The target is arsenate reductase from Anaeromyxobacter.

Target sequence: MSGEYVLWFDPRCSASRRALSLLRERGVEPALRRPLEEPPSADELAALLRALGLPARAVARRDEDEYQVLRLSDRTPEAELVEALAAHPRMLERPILVAGARAVLARPPERVLELLGPP

Starting nanobody, numbered sequentially along the chain: QVQLQESGGGLVEAGGSLRLSCLGSGLGISNWAMGWFRQAPGKEREFVASILSSGSFTNYADSVKGRFTISRDNAKNTVYLQMSSLKPEDTAVYYCAGASGGRPAVWGQGTQVTVSS

Predicted structure:
């Protein structure tokens, strides 16, 4: 539908594929961003977190071995966790739908519908 | 495929210094999160230090803060642990570990550090 939507997406992730399907059923074709192929900068990730209204710990995948090798935790300072997620994007949770200054973590995938306006 | 090989272990007197190296072979470790761990006889393996792929963030166990420094040279595919003010309780086998891409962590074979009083 609009180029205003960007879906942060991993094709090997079932939640990502389901989020994309739900958008397409509503007539929306988002631009696809693949953070594993095109990692965000720390600044870009900080902007994403502001759009999400979430701290970095809320989008960190704690079961990844990078998380454990680095000994990241709930006490890791925000700026350091943002740098870690940008450097090791496998730890960044997806899918995430971005619509301008708004974003939603699509877990469950149906949350993408929250950003589709009523109009 | 990556393999990790530690070196630089040995016998050192308390108060002394030692530098461990961890060489990554194969595809290299420049994009890897890296860490040092240690295991004393009869004890569980414990975290010592870690470093981001960029080197911009490091983390240390409380027991080694101020005495140990982790660093990396990505051009040489090597991670270092500079140990100073060594104590007998630092005696352990030291392991290098690394992770990237959501694959299981890779561990080295370990290098023995023995600190005599």
């Amino acid at each position: 539908m609009s180029g205003e939507y960007v879906l942060w997406f991993d094709p090997r992730c079932s939640a990502s594929r389901r989020a994309l399907s739900l958008l397409r059923e509503r007539g929306v074709e988002p631009a696809l961003r693949r953070p594993l192929e095109e990692p965000p900068s720390a600044d870009e990730l900080a902007a994403l977190l502001r759009a999400l209204g979430l701290p970095a710990r809320a989008v960190a995948r704690r079961d990844e071995d990078e998380y454990q090798v680095l000994r990241l935790s709930d006490r890791t300072p925000e700026a350091e966790l943002v740098e870690a997620l940008a450097a090791h994007p496998r730890m960044l949770e997806r899918p995430i739908l971005v619509a301008g200054a708004r974003a939603v973590l699509a877990r469950p995938p149906e949350r993408v519908l929250e950003l589709l306006g009523p109009p | 495929q990556v393999q990790l090989q530690e070196s630089g272990g040995g016998l050192v007197e308390a108060g002394g210094s030692l530098r461990l190296s961890c060489l990554g072979s194969g595809l290299g470790i420049s994009n890897w999160a890296m860490g040092w761990f240690r295991q004393a006889p009869g004890k569980e393996r414990e975290f010592v230090a870690s470093i981001l792929s960029s080197g911009s963030f490091t983390n240390y166990a409380d027991s080694v803060k101020g005495r140990f420094t982790i660093s990396r040279d990505n051009a040489k595919n090597t991670v270092y642990l500079q140990m100073s003010s060594l104590k007998p309780e630092d005696t352990a086998v030291y392991y290098c570990a690394g992770a990237s891409g959501g694959r299981p962590a890779v561990w080295g074979q370990g290098t023995q550090v023995t600190v005599s009083s």

Nothing here is measured: all structures and effects on binding are computed predictions.

L52M seems to diminish predicted affinity, so the starting design stays. In the binder's CDR2 loop, Leu52 rests against the target's Leu70, Glu83 and Ala84. Methionine reaches the same residues, but the binder's Ala33 loses contact with target His88. Branched leucine may fill this spot more neatly than a longer, more flexible chain.

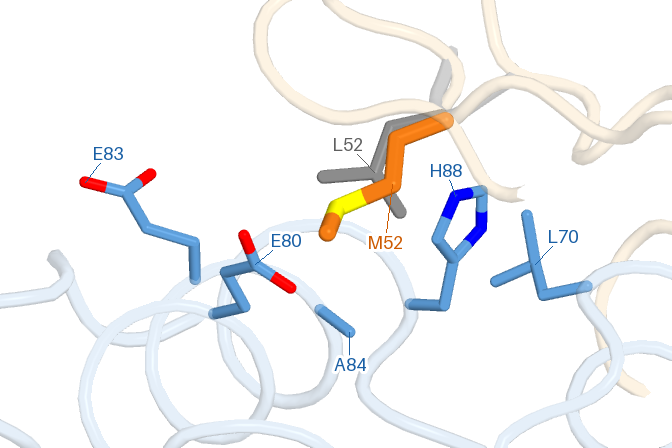
L52M, with the old side chain in gray, the new one in orange, and target Leu70, Glu80, Glu83, Ala84 and His88 in blue. These views use one predicted model apiece and draw its polar contacts as dashes; only those that persist from model to model count as bonds in the text.

With S100K included, the binder is expected to track the starting design closely, and the substitution is not kept. Ser100 in CDR3 only grazes target Glu66, as does lysine. A positive charge near an acid apparently adds little when the two do not pair.

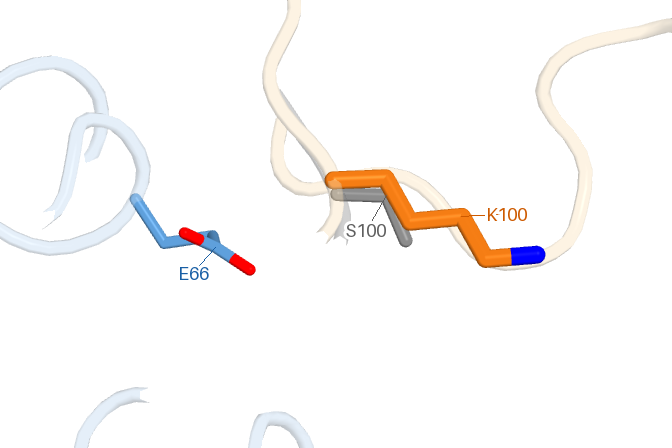
S100K beside target Glu66.

The predicted effect of S56K on binding is favorable, and this mutant becomes the best design so far. Ser56 in CDR2 hydrogen-bonds to target Glu83, whereas lysine forms a salt bridge with it. The binder's neighboring Phe57 also gains contact with Glu83. Charge pairing, perhaps helped by that extra packing, is the likely source of the gain.

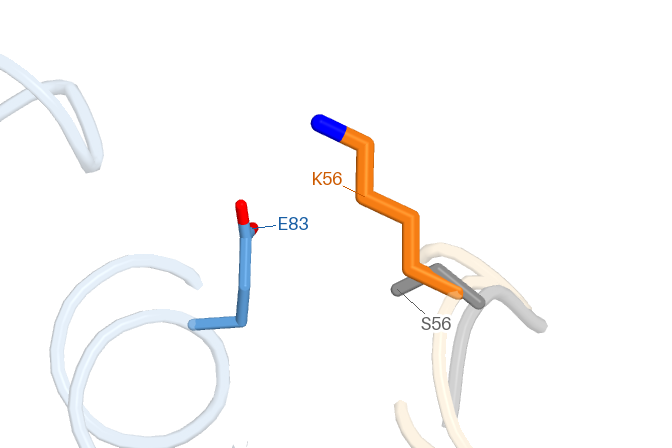
S56K beside target Glu83.

The binder carrying L52F on top of Lys56 is predicted to fall far short of the best design so far. Phenylalanine keeps leucine's partners and adds target Leu72, but the binder's Ala33 and Ala99 lose touch with target His88 and Val69, respectively. As with methionine, a larger residue here seems to unsettle packing elsewhere, so leucine stays.

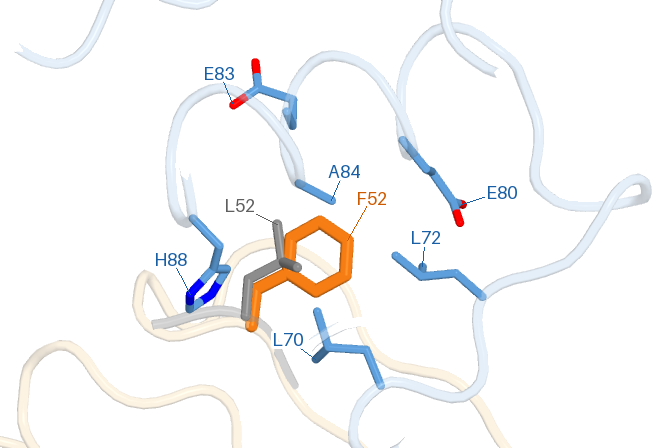
L52F among target Leu70, Leu72, Glu80, Glu83, Ala84 and His88.

The W32Y mutant is classed as affinity-neutral in the predictions and is set aside. Tryptophan and tyrosine at this CDR1 position both merely brush target His88, which suggests that neither ring contributes much to the interface.

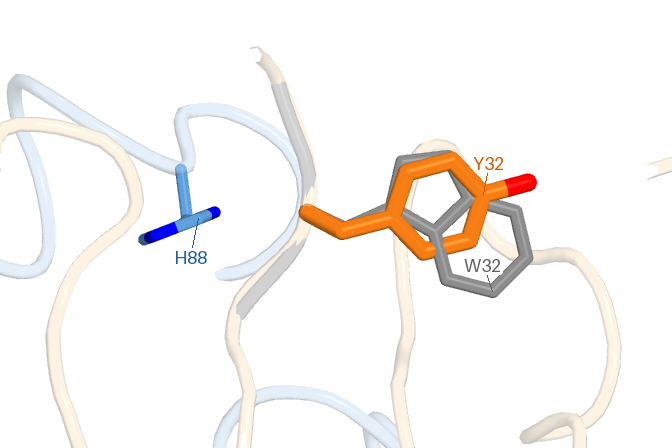
W32Y beside target His88.

After F57I, the modelled interface is about as stable as before, and phenylalanine is retained. Both side chains lie against target Glu80 and Glu83, so this CDR2 contact does not appear to need an aromatic ring.

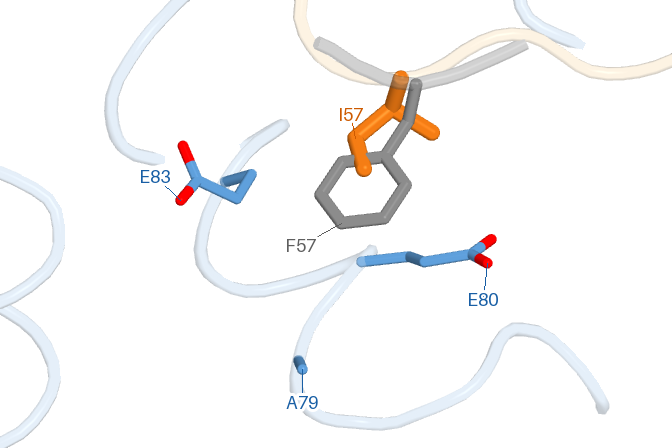
F57I with target Ala79, Glu80 and Glu83.

F57V seems to enhance predicted affinity, and it joins S56K in the best design so far. Valine touches target Glu80 and Glu83 just as phenylalanine and isoleucine do, so the contacts alone do not explain the gain. Its shorter side chain may simply settle more easily against the target helix.

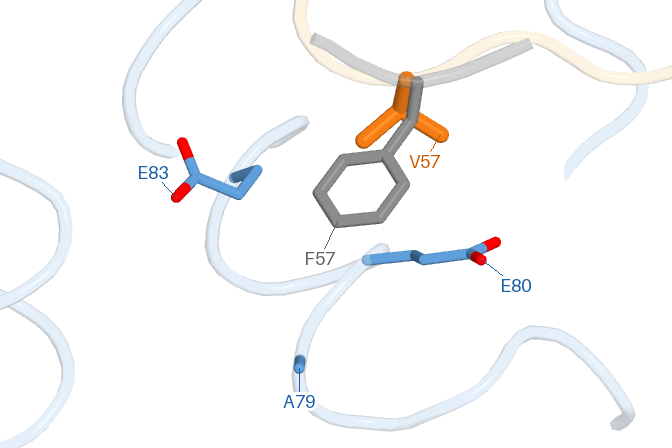
F57V with target Ala79, Glu80 and Glu83.

With I51L included, the binder is expected to do far worse than the best design so far, and isoleucine stays. Either residue at this CDR2 position makes only glancing contact with target Leu70, and the binder's Leu52 even gains contact with target Ala87. The interface offers no clear cause, though the altered branching might disturb how the loop is supported.

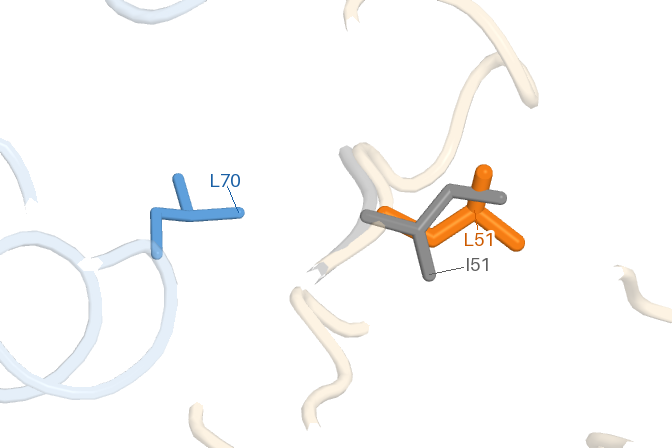
I51L beside target Leu70.

The computed effect of S50M on binding is strongly detrimental, and the mutant is dropped. Ser50 in CDR2 sits against target Leu70 and hydrogen-bonds to its backbone. Methionine keeps the packing but has no hydroxyl for that bond, and the binder's Asn59 also loses its hydrogen bonds to the backbone of target Leu70 and Arg71. The longer chain probably disrupts a close polar fit.

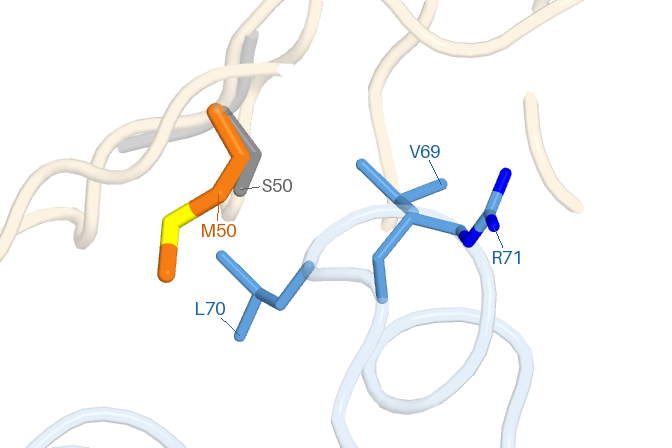
S50M with target Val69, Leu70 and Arg71.

The binder carrying A33L is predicted to bind far less well than the best design so far and is discarded. Ala33 in CDR1 nestles among target Glu66, Leu70 and His88. The leucine mutant cannot be placed reliably on the target, so its contacts are unknown, but a space that suits a methyl group may be too tight for it.

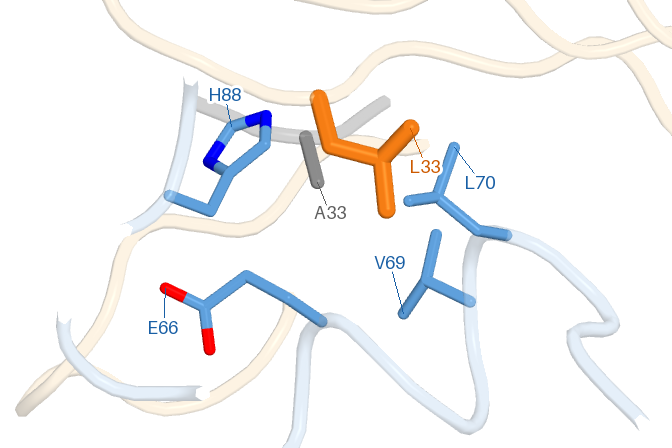
A33L with target Glu66, Val69, Leu70 and His88.

For N59S, the predicted classification is affinity-neutral, and asparagine remains. Asn59 in CDR2 hydrogen-bonds to the backbone of target Leu70 and Arg71, while the shorter serine hardly reaches Leu70. These bonds therefore seem dispensable, which hints that S50M suffers mainly from the change at position 50 itself.

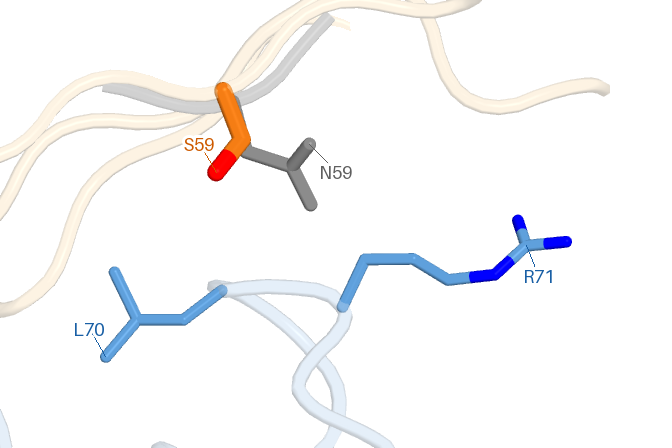
N59S with target Leu70 and Arg71.

After S50W, the interface is predicted to be far less stable, so serine stays. No trustworthy bound arrangement emerges for this mutant. Tryptophan puts a large ring where serine bonds to the backbone of target Leu70, and together with the methionine result this suggests there is little room for bulk.

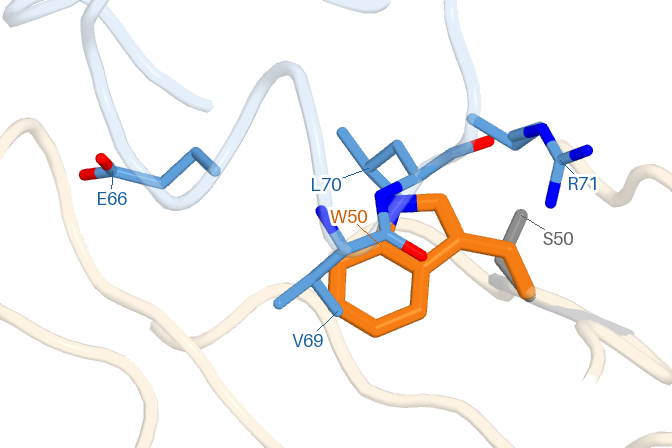
S50W laid onto the earlier design's pose, with target Glu66, Val69, Leu70 and Arg71.

A33S seems to diminish predicted affinity sharply and is not carried forward. Serine still touches target Leu70 and His88 and adds a hydrogen bond to His88, but it gives up alanine's contact with target Glu66. The backbone of the binder's Ser53 also loses its hydrogen bond to His88. The new hydroxyl may compete with an existing interaction, so added polarity looks as unwelcome here as added bulk.

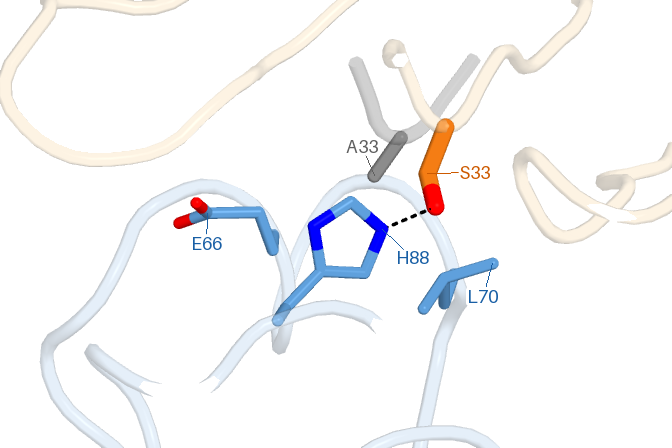
A33S with target Glu66, Leu70 and His88.

With A99Y included, the binder is expected to trail the best design so far by a wide margin, and alanine is kept. Ala99 in CDR3 lies against Asp65 and Glu66 on a target helix. The mutant's placement is too uncertain to read contacts from, but the large ring plausibly crowds that helix.

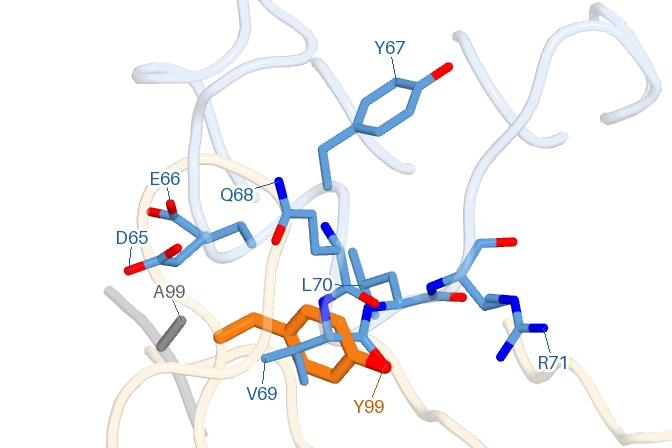
A99Y laid onto the earlier design's pose, with target Asp65 through Arg71.

The predicted effect of V57Y on binding is detrimental, so valine stays. Valine contacts target Glu80 and Glu83, whereas tyrosine keeps only Glu80. This fits the idea that a compact side chain sits best here, even though tyrosine brings a hydroxyl that could in principle bond to an acid.

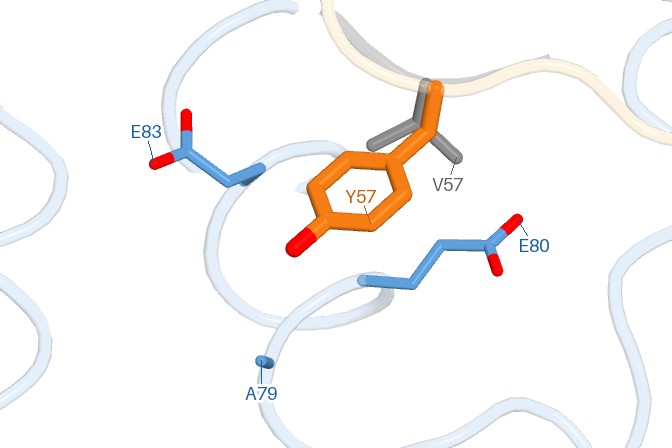
V57Y with target Ala79, Glu80 and Glu83.

The binder carrying A99S roughly matches the best design so far in predicted binding and does not replace it. Serine preserves alanine's contacts with target Asp65 and Glu66, although the binder's Ala105 no longer rests against Asp65. Unlike position 33, this site appears to accept a hydroxyl, provided the residue stays small.

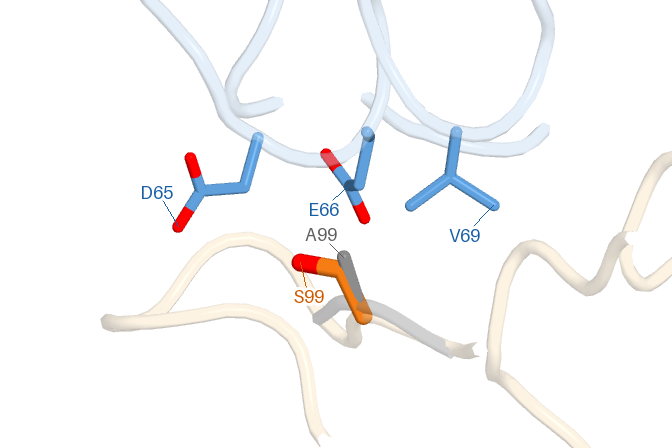
A99S with target Asp65, Glu66 and Val69.

The best design overall carries S56K+F57V. It is predicted to bind far better than the starting nanobody, and its interface is modelled with confidence.

Final sequence: QVQLQESGGGLVEAGGSLRLSCLGSGLGISNWAMGWFRQAPGKEREFVASILSSGKVTNYADSVKGRFTISRDNAKNTVYLQMSSLKPEDTAVYYCAGASGGRPAVWGQGTQVTVSS

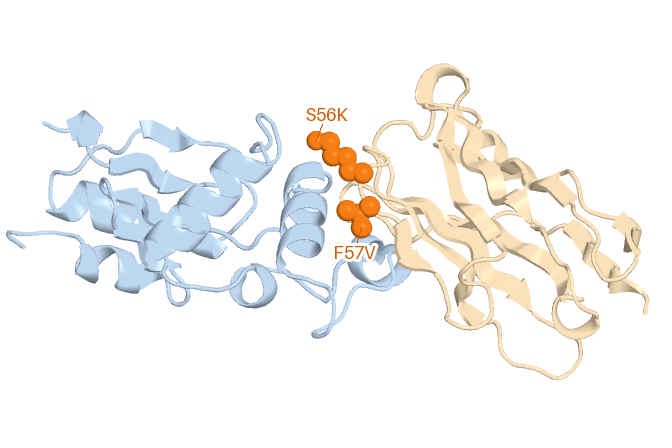
The whole final complex, with the target in pale blue, the binder in pale orange and the side chains changed by S56K+F57V as orange spheres.

Against this target, the predictions favor a close fit around Glu66, Leu70 and His88, together with charge pairing at Glu83. In the binder's CDR2, that means lysine at 56 for the salt bridge, compact valine at 57, leucine at 52 for nonpolar packing, and small serine at 50 to bond to the target backbone. Ile51 is best preserved despite its minimal contact. Position 33 in CDR1 favors alanine, while position 99 in CDR3 accepts alanine or serine.

Other modelled contacts remain untested by substitution: the binder's framework Phe47 leans on target Arg71, and its Ser53 hydrogen-bonds to target His88. In CDR3, the backbone of Gly101 bonds to target Glu66 and Arg90, and that of Ala105 to target Asp65.

The substitutions tried at binder positions 32, 59 and 100 make little predicted difference. What the predictions warn against is extra bulk at 33, 50, 52 and 99, a hydroxyl at 33, leucine at 51 and tyrosine at 57.